# Shaping a nanobody against a DNA repair protein domain

The target was a methylated-DNA-[protein]-cysteine S-methyltransferase DNA binding domain-containing protein from Actinomycetes, and the binder was a 118-residue nanobody. All structures and binding outcomes here were computed, and none has been measured.

Target sequence: MTDTNTFELPGHAQRVLDIVDQIPSGRVSTYGLIAECLHARTGSGSARLVGQVMSRYGGASPWWRVVRADGTLPRQLRPDALAHYDDESTALVWRNPTKVDLDRAIWDPLTDA

Starting design: EVQLVESGGGLVQAGGSLRLSCAASGFTVGDNDVGWYRQAPGKQRVVVASINNYGRTYYPDSVKGRFTISRDNAKNTVYLQMNSLKPEDTAVYYCAKGDFFGEGGIHWGQGTQVTVSS

Structure prediction before any mutation:
Amino acid sequence: MTDTNTFELPGHAQRVLDIVDQIPSGRVSTYGLIAECLHARTGSGSARLVGQVMSRYGGASPWWRVVRADGTLPRQLRPDALAHYDDESTALVWRNPTKVDLDRAIWDPLTDA
Amino acid sequence: EVQLVESGGGLVQAGGSLRLSCAASGFTVGDNDVGWYRQAPGKQRVVVASINNYGRTYYPDSVKGRFTISRDNAKNTVYLQMNSLKPEDTAVYYCAKGDFFGEGGIHWGQGTQVTVSS
Repeated sequence: MTDTNTFELPGHAQRVLDIVDQIPSGRVSTYGLIAECLHARTGSGSARLVGQVMSRYGGASPWWRVVRADGTLPRQLRPDALAHYDDESTALVWRNPTKVDLDRAIWDPLTDA
Repeated sequence: EVQLVESGGGLVQAGGSLRLSCAASGFTVGDNDVGWYRQAPGKQRVVVASINNYGRTYYPDSVKGRFTISRDNAKNTVYLQMNSLKPEDTAVYYCAKGDFFGEGGIHWGQGTQVTVSS
């Protein structure tokens, strides 16, 4: 019996998480870029929707690779995200407060995939 | 009163297998994001397997195909099956409960040592 629990996720959540899973180690994307990709593929999607999906379902994903437009994450996640950035050699502007260097690390699912 | 108690660690030869268990209390493993992290000597604690309440899993490339997370909701227990172990898998392994985008962050167990000898 295959595990079918993944098929029970809302379709939009599955599509967002599939995009997130494609972000390479050492790279990040933003809620907005993921939303643009979702919109291009399906005709709908927003950064708010992507954020809701990450908040509710993102725990089993490389969630540290999805950041705000300014390169930051929610404060409570920053220490664990920083550990992953060190492990993956992700370019940072600052370690404290943790801010990803988007000029070097940004990965756009429409153009870089 | 979230508690996570890991067991099953030990010394194993390279190429061997080991199964870790995490007995959870204070929450239902089937309703939560749960996972396994590891901290190798001199390194930071990073994820090696996670599973959400819908059964979606995540594995970094370094363990994908060798490690499998699973859960037994009746026993409120999370497992990590580790196959084809390598010396670089040597670490303290922690069971974790996530509370992403909430105020709690990640809740950790005490850890269990896995040592893989060549």

Residues are numbered sequentially along each chain, without an antibody numbering scheme.

The starting design sat over the target's loop from Gly58 to Pro62 and the surrounding helices. In the binder's CDR2, Tyr58 lay along that loop, Tyr54 rested near the target's N-terminus, and Arg56 reached the target's acidic Asp18 and Asp21. Asp33 of CDR1 met target Gly59, while CDR3 covered target Trp63, Gln76 and Leu77. The framework joined in too, with Gln44, Val46 and Val47 against the target helix that carries His84.

## Round 1: Arg56 to Tyr

The binder's Arg56 formed salt bridges with target Asp18 and Asp21 and hydrogen-bonded to Gln14 and the Leu17 backbone. With tyrosine there, predicted binding was far weaker, and no reliable pose emerged. A neutral ring presumably could not replace a positive charge beside acidic side chains.

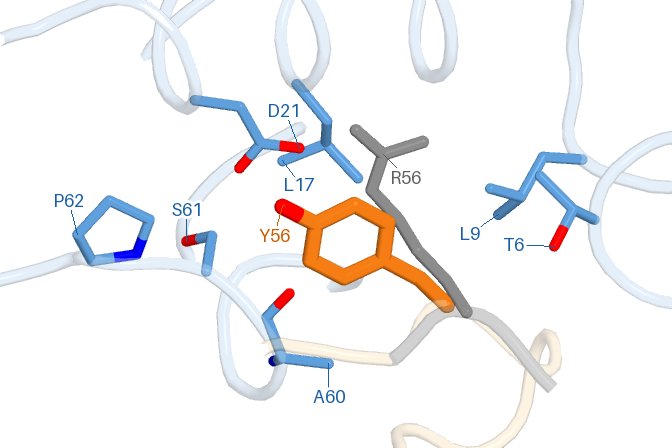
Arg56 to Tyr overlaid on the earlier pose, with the old side chain gray, the new one orange, and target residues including Leu17 and Asp21 blue. Dashes in these pictures mark polar contacts in a single prediction; the description keeps to bonds found in a majority of the models.

## Round 2: Gly102 to Tyr

Gly102 in CDR3 used its backbone to hydrogen-bond with target Gln76. The tyrosine variant was predicted to bind worse. That bond disappeared and the new residue only grazed target Ser55, suggesting that its bulk displaced the loop for little return.

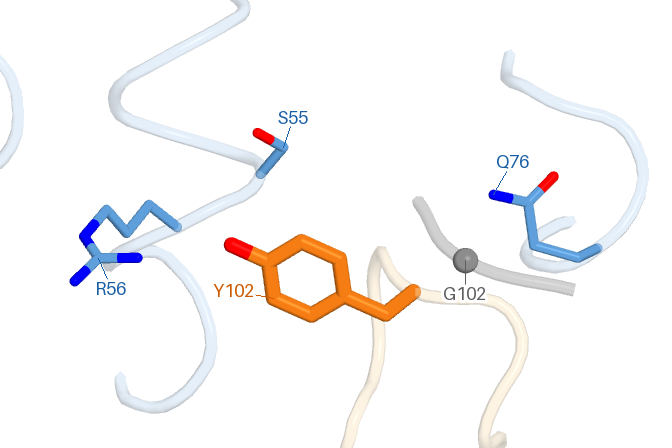
Gly102 to Tyr, with target Ser55, Arg56 and Gln76.

## Round 3: Tyr58 to Ile

The binder's Tyr58 lay against target Ala60, Ser61, Pro62 and Trp64. Isoleucine was predicted to be highly damaging, leaving the binder's placement uncertain. A short, branched side chain probably cannot cover this surface as a flat ring does.

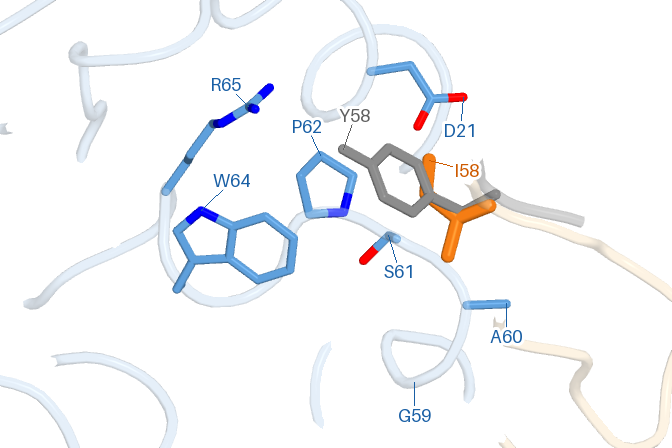
Tyr58 to Ile, with target Ala60, Ser61, Pro62 and Trp64.

## Round 4: Gly55 to Ser

Gly55 in CDR2 only skimmed target Asp3 and Asn5. Serine was predicted to be tolerated, with no clear gain, so glycine stayed. The new side chain just brushed target Asn5, as might be expected at the rim of an interface.

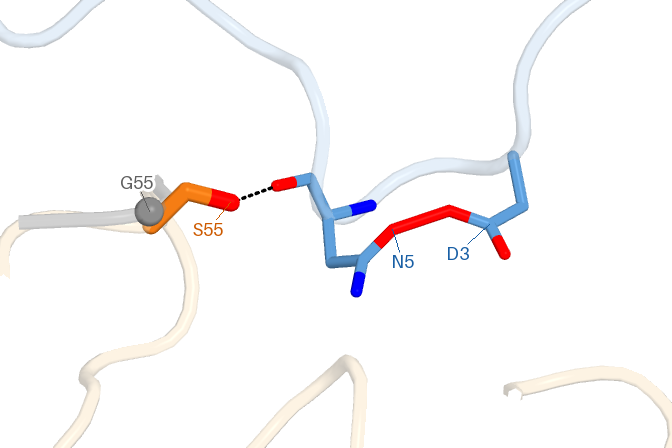
Gly55 to Ser, with target Asp3 and Asn5.

## Round 5: Gly105 to Ser

Gly105 in CDR3 made only glancing contact with target Gln76. Serine was predicted to destabilize the complex severely, and no dependable pose was obtained. So faint an original contact does not explain so large an effect.

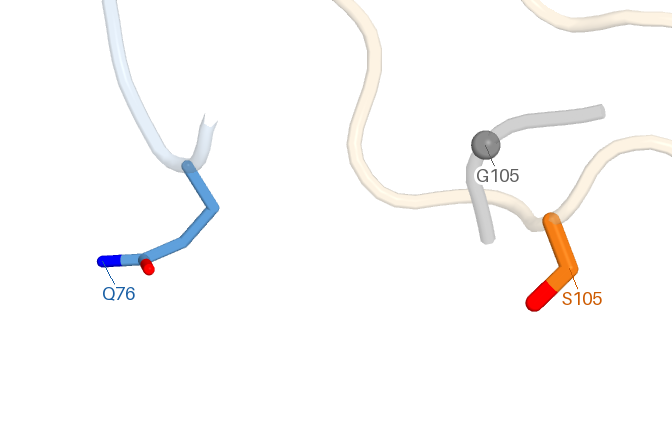
Gly105 to Ser, with target Gln76.

## Round 6: Asp33 to Ile and Tyr54 to Thr

The binder's Asp33 touched target Gly59, while its Tyr54 rested on target Glu8, Leu9 and Tyr57. Changing both made predicted binding much weaker, with no trustworthy pose to inspect. Losing the polar group, the ring or both could have been responsible.

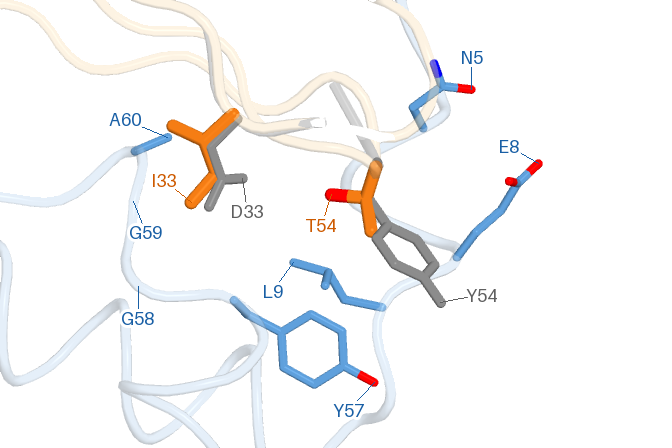
Asp33 to Ile and Tyr54 to Thr overlaid on the earlier pose, with target Glu8, Leu9, Tyr57 and Gly59.

## Round 7: Asp33 to Ala

This time Asp33, next to target Gly59, was changed alone. The variant was predicted to bind far worse and could not be placed reliably. Removing the aspartate was thus costly even with Tyr54 intact, perhaps because a polar side chain suits the exposed backbone of the target's loop.

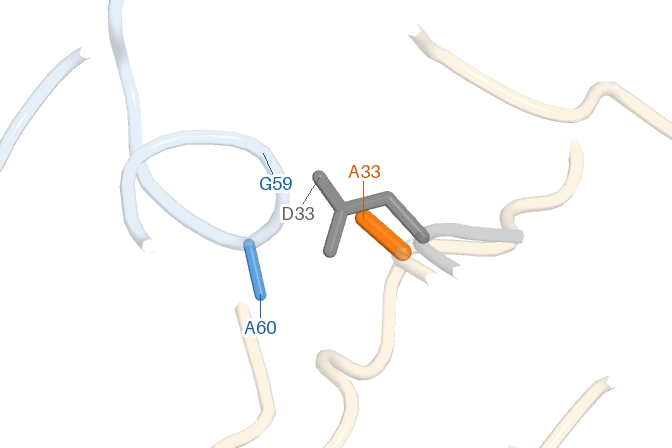
Asp33 to Ala, with target Gly59 and Ala60.

## Round 8: Arg56 to Ser

Serine replaced the binder arginine that paired with target Asp18 and Asp21. Predicted binding was much weaker, and the pose was unresolved. Although serine can form hydrogen bonds, it likely lacked the reach and charge for this patch.

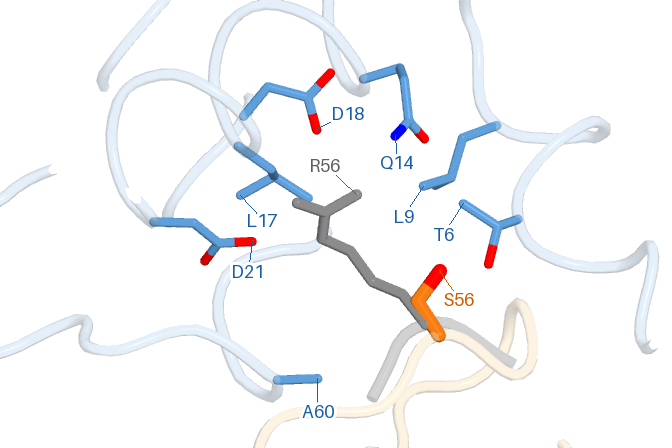
Arg56 to Ser overlaid on the earlier pose, with target Gln14, Leu17, Asp18 and Asp21.

## Round 9: Asn53 to Pro

Asn53 in CDR2 had no consistent contact with the target. Proline was predicted to stabilize the complex greatly, and this variant replaced the starting design as the current lead.

Proline made no lasting contact either, but its neighbors shifted. Binder Tyr58 gained a hydrogen bond to target Arg65, while binder Asn52 let go of target Tyr57 and Ala60. Because proline restricts the backbone, it may have held CDR2 in a shape suited to the site.

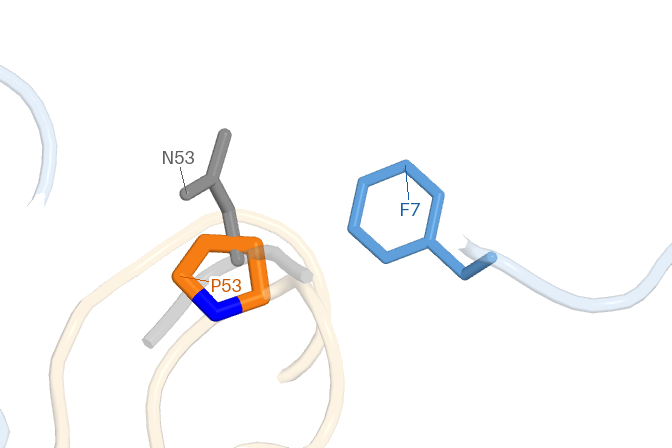
Asn53 to Pro, with target Phe7.

## Round 10: Tyr54 to Phe

In the current lead, Tyr54 touched target Phe7, Glu8, Leu9 and Tyr57. Removing its hydroxyl was predicted to be damaging. The ring lost Phe7 but kept its other partners, and binder Ser50 gained a hydrogen bond to the target's Ala60 backbone. The hydroxyl may have helped seat a ring at this position.

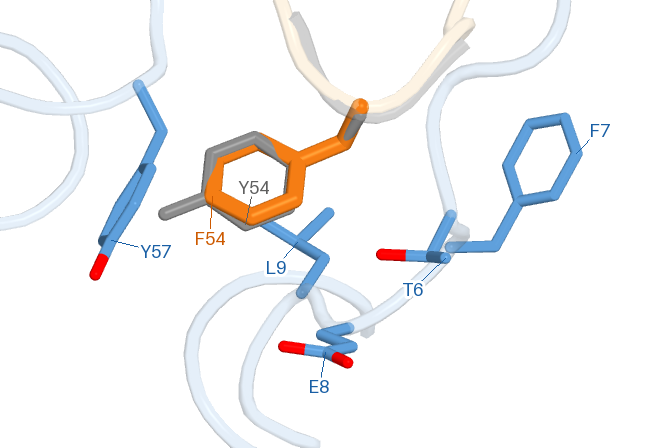
Tyr54 to Phe, with target Phe7, Glu8, Leu9 and Tyr57.

## Round 11: Phe100 to Leu

Phe100 in CDR3 pressed against target Gly59 and Trp63. With leucine, predicted binding was stronger, and the change joined Pro53 in the current lead.

Leu100 nestled against target Trp63 and Leu77, where a smaller, more flexible hydrophobic group may fit more easily. Elsewhere, binder Ser50 gained a hydrogen bond to the target's Ala60 backbone, and binder Tyr58 lost contact with target Ser61.

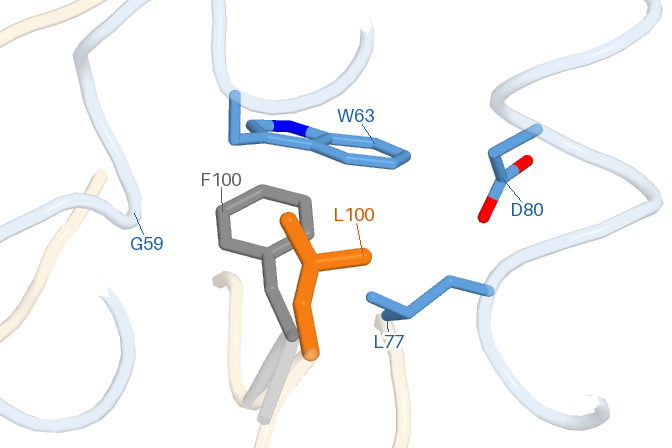
Phe100 to Leu, with target Gly59, Trp63, Leu77 and Asp80.

## Round 12: Gly98 to Ile

Gly98, near the start of CDR3, had no regular partner on the target. Isoleucine was predicted to be advantageous and was carried forward.

The new side chain reached target Gly59, plausibly filling a gap, and binder Asp33 gained a hydrogen bond to that glycine's backbone. The binder's Tyr37 met target His84 as Val47 stopped leaning on it. In CDR3, Leu100 picked up target Gly58, while Phe101 drew back from target Met54 and Ser55.

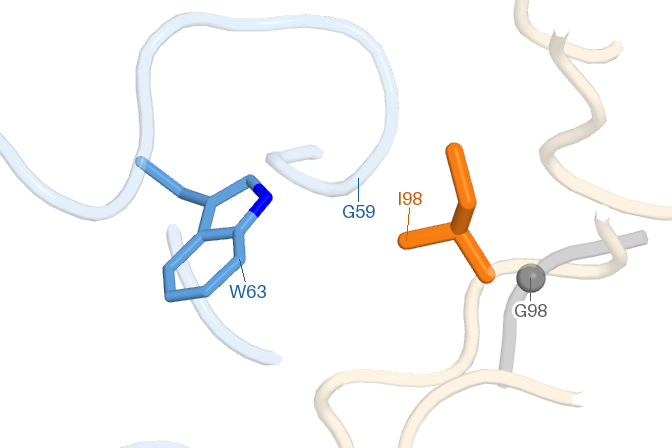
Gly98 to Ile, with target Gly59 and Trp63.

## Round 13: Ser50 to Thr

Ser50 in CDR2 sat against target Ala60. The threonine variant was predicted to bind worse. It kept that contact and hydrogen-bonded to the Ala60 backbone, while binder Phe101 settled onto target Met54, Ser55 and Leu77. However, binder Gly102 lost its bond to target Gln76. The extra methyl group may have nudged the interface at a cost that outweighed the added contacts.

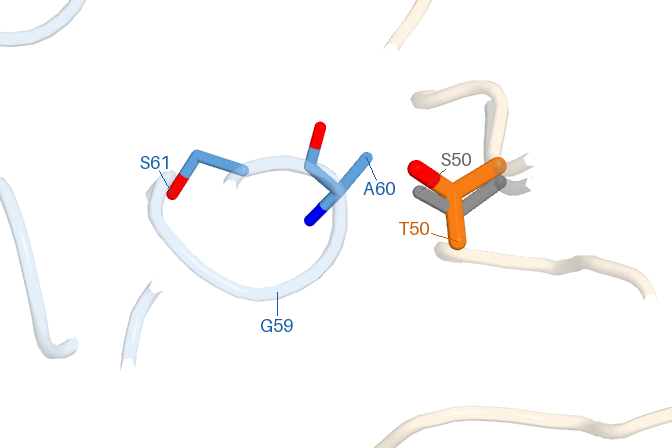
Ser50 to Thr, with target Gly59, Ala60 and Ser61.

## Round 14: Tyr58 to Lys

The binder's Tyr58 now covered target Ser61, Pro62 and Trp64 and hydrogen-bonded to Arg65. Lysine was predicted to destabilize the complex greatly and gave no convincing pose. As with isoleucine, the missing ring was the likely problem, possibly compounded by a positive charge near target Arg65.

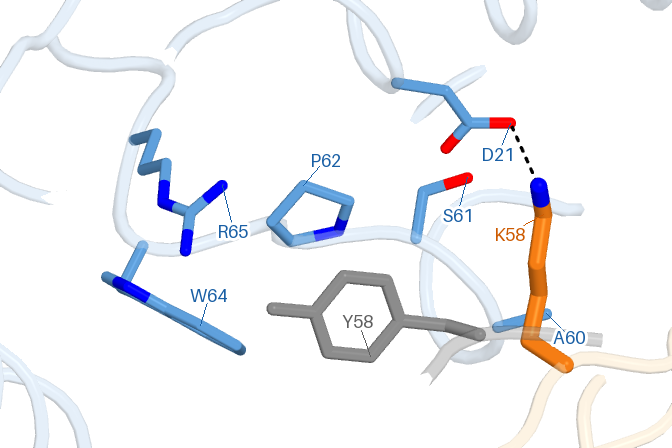
Tyr58 to Lys, with target Ser61, Pro62, Trp64 and Arg65.

## Round 15: Tyr54 to Arg

The binder's Tyr54 still rested on target Phe7, Glu8, Leu9 and Tyr57. Arginine made predicted binding weaker. It found no stable partner, even with Glu8 nearby, suggesting that a flexible, charged chain suited this largely hydrophobic patch poorly.

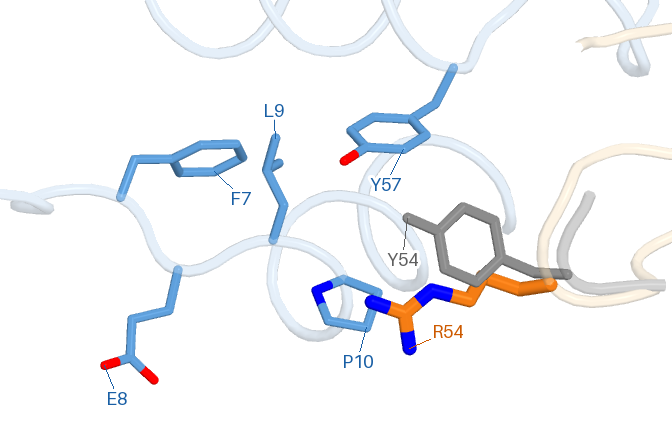
Tyr54 to Arg, with target Phe7, Glu8, Leu9 and Tyr57.

## Round 16: Arg56 to Ala

In the current lead, Arg56 held target Leu17 and kept its salt bridges to Asp18 and Asp21. Alanine was predicted to be very damaging. Only a faint touch on target Ala60 remained. Like tyrosine and serine, alanine offered no charge to the acidic patch, the simplest explanation for all three results.

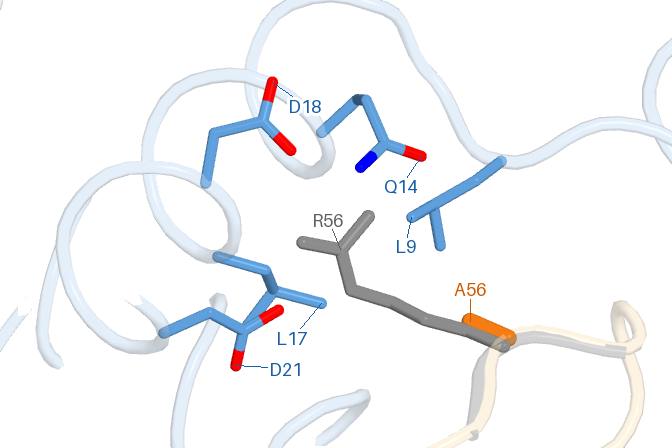
Arg56 to Ala, with target Gln14, Leu17, Asp18 and Asp21.

## Round 17: Tyr54 to Arg and Gly105 to Arg

The binder's Tyr54 lay on target Phe7, Glu8, Leu9 and Tyr57, and its Gly105 grazed target Leu77. With arginine at both positions, the design was predicted to bind worse.

Arg54 kept those partners except Phe7 and hydrogen-bonded to the Glu8 backbone, while Arg105 only brushed Leu77. Binder Asn52 regained its bond to the target's Tyr57 backbone, but binder Gly102 lost its bond to target Gln76. Arg54 had been unfavorable alone and may account for the decline, leaving the role of Arg105 unclear.

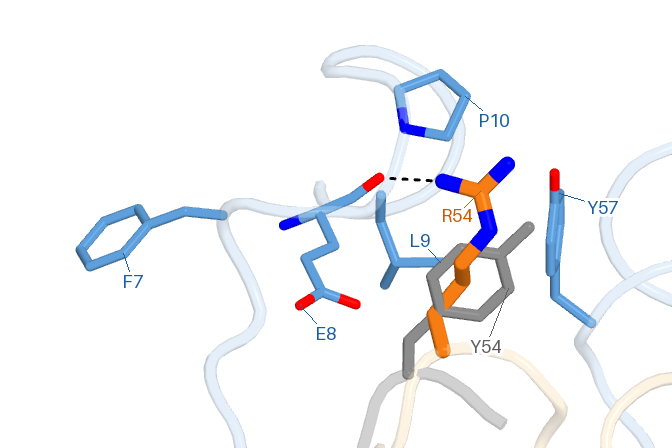
The Tyr54 to Arg change of this pair, with target Phe7, Glu8, Leu9 and Tyr57.

## Round 18: Tyr54 to Leu and Phe101 to Gly

The binder's Tyr54 spanned target Phe7, Glu8, Leu9 and Tyr57, whereas its Phe101 by now scarcely reached target Ser55. Together, the changes made predicted binding stronger, and both were kept.

Leu54 rested on target Tyr57, and Gly101 stayed at the fringe of Ser55. Binder Asp33 gained contact with target Tyr57 and a hydrogen bond to the Gly58 backbone, and binder Val47 leaned on target His84 again. The losses included the bond between binder Tyr58 and target Arg65. Trimming bulky rings may have let the binder settle differently, but neither change was tried alone, so the credit belongs to the pair.

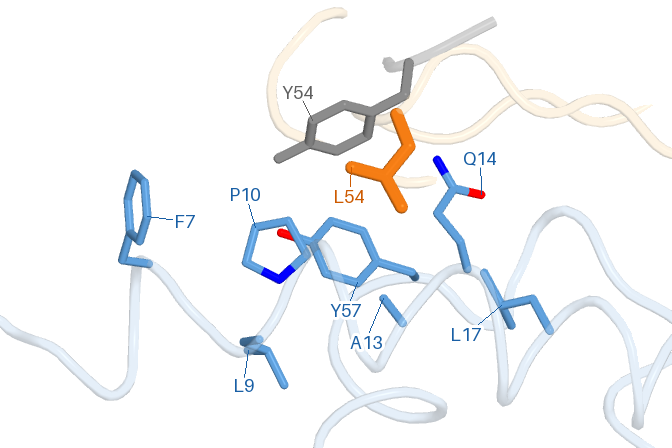
The Tyr54 to Leu change of this pair, with target Phe7, Leu9, Leu17 and Tyr57.

## The final design

The best design of the series carried Asn53 to Pro, Tyr54 to Leu, Gly98 to Ile, Phe100 to Leu and Phe101 to Gly. It was predicted to bind far better than the start, with a confidently modelled interface.

Final sequence: EVQLVESGGGLVQAGGSLRLSCAASGFTVGDNDVGWYRQAPGKQRVVVASINPLGRTYYPDSVKGRFTISRDNAKNTVYLQMNSLKPEDTAVYYCAKIDLGGEGGIHWGQGTQVTVSS

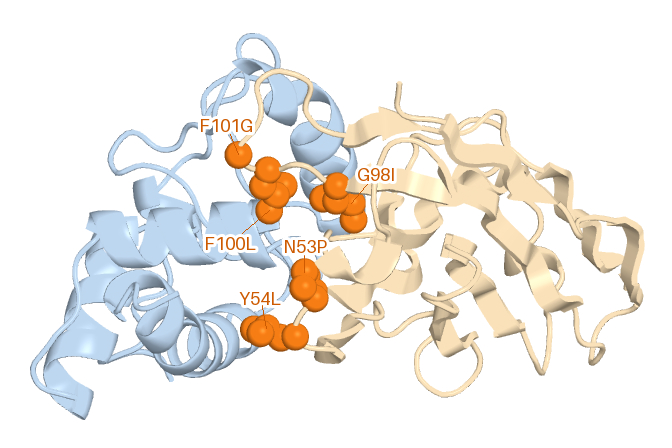
The whole final complex, with the target pale blue, the binder pale orange, and side chains that differ from the start as orange spheres.

## What this target wants from a binder

The predictions favor a long, positive side chain at binder position 56, facing target Asp18 and Asp21, and a tyrosine at 58, across target Pro62 and Trp64. They also favor aspartate at 33, beside the backbone of target Gly58 and Gly59. Every replacement tried at these positions sharply weakened predicted binding.

Around those anchors, the preferred binder had proline at 53, probably for loop shape, and aliphatic side chains at 98 and 100 against target Gly59, Trp63 and Leu77. At binder position 54, tyrosine outranked phenylalanine and arginine, while leucine was favored in combination with glycine at 101.

The predictions argue against threonine at binder position 50, serine at 105 and a bulky ring at 102, where glycine's backbone bonded to target Gln76. Above all, they argue against giving up the charge at 56, the ring at 58 or the aspartate at 33.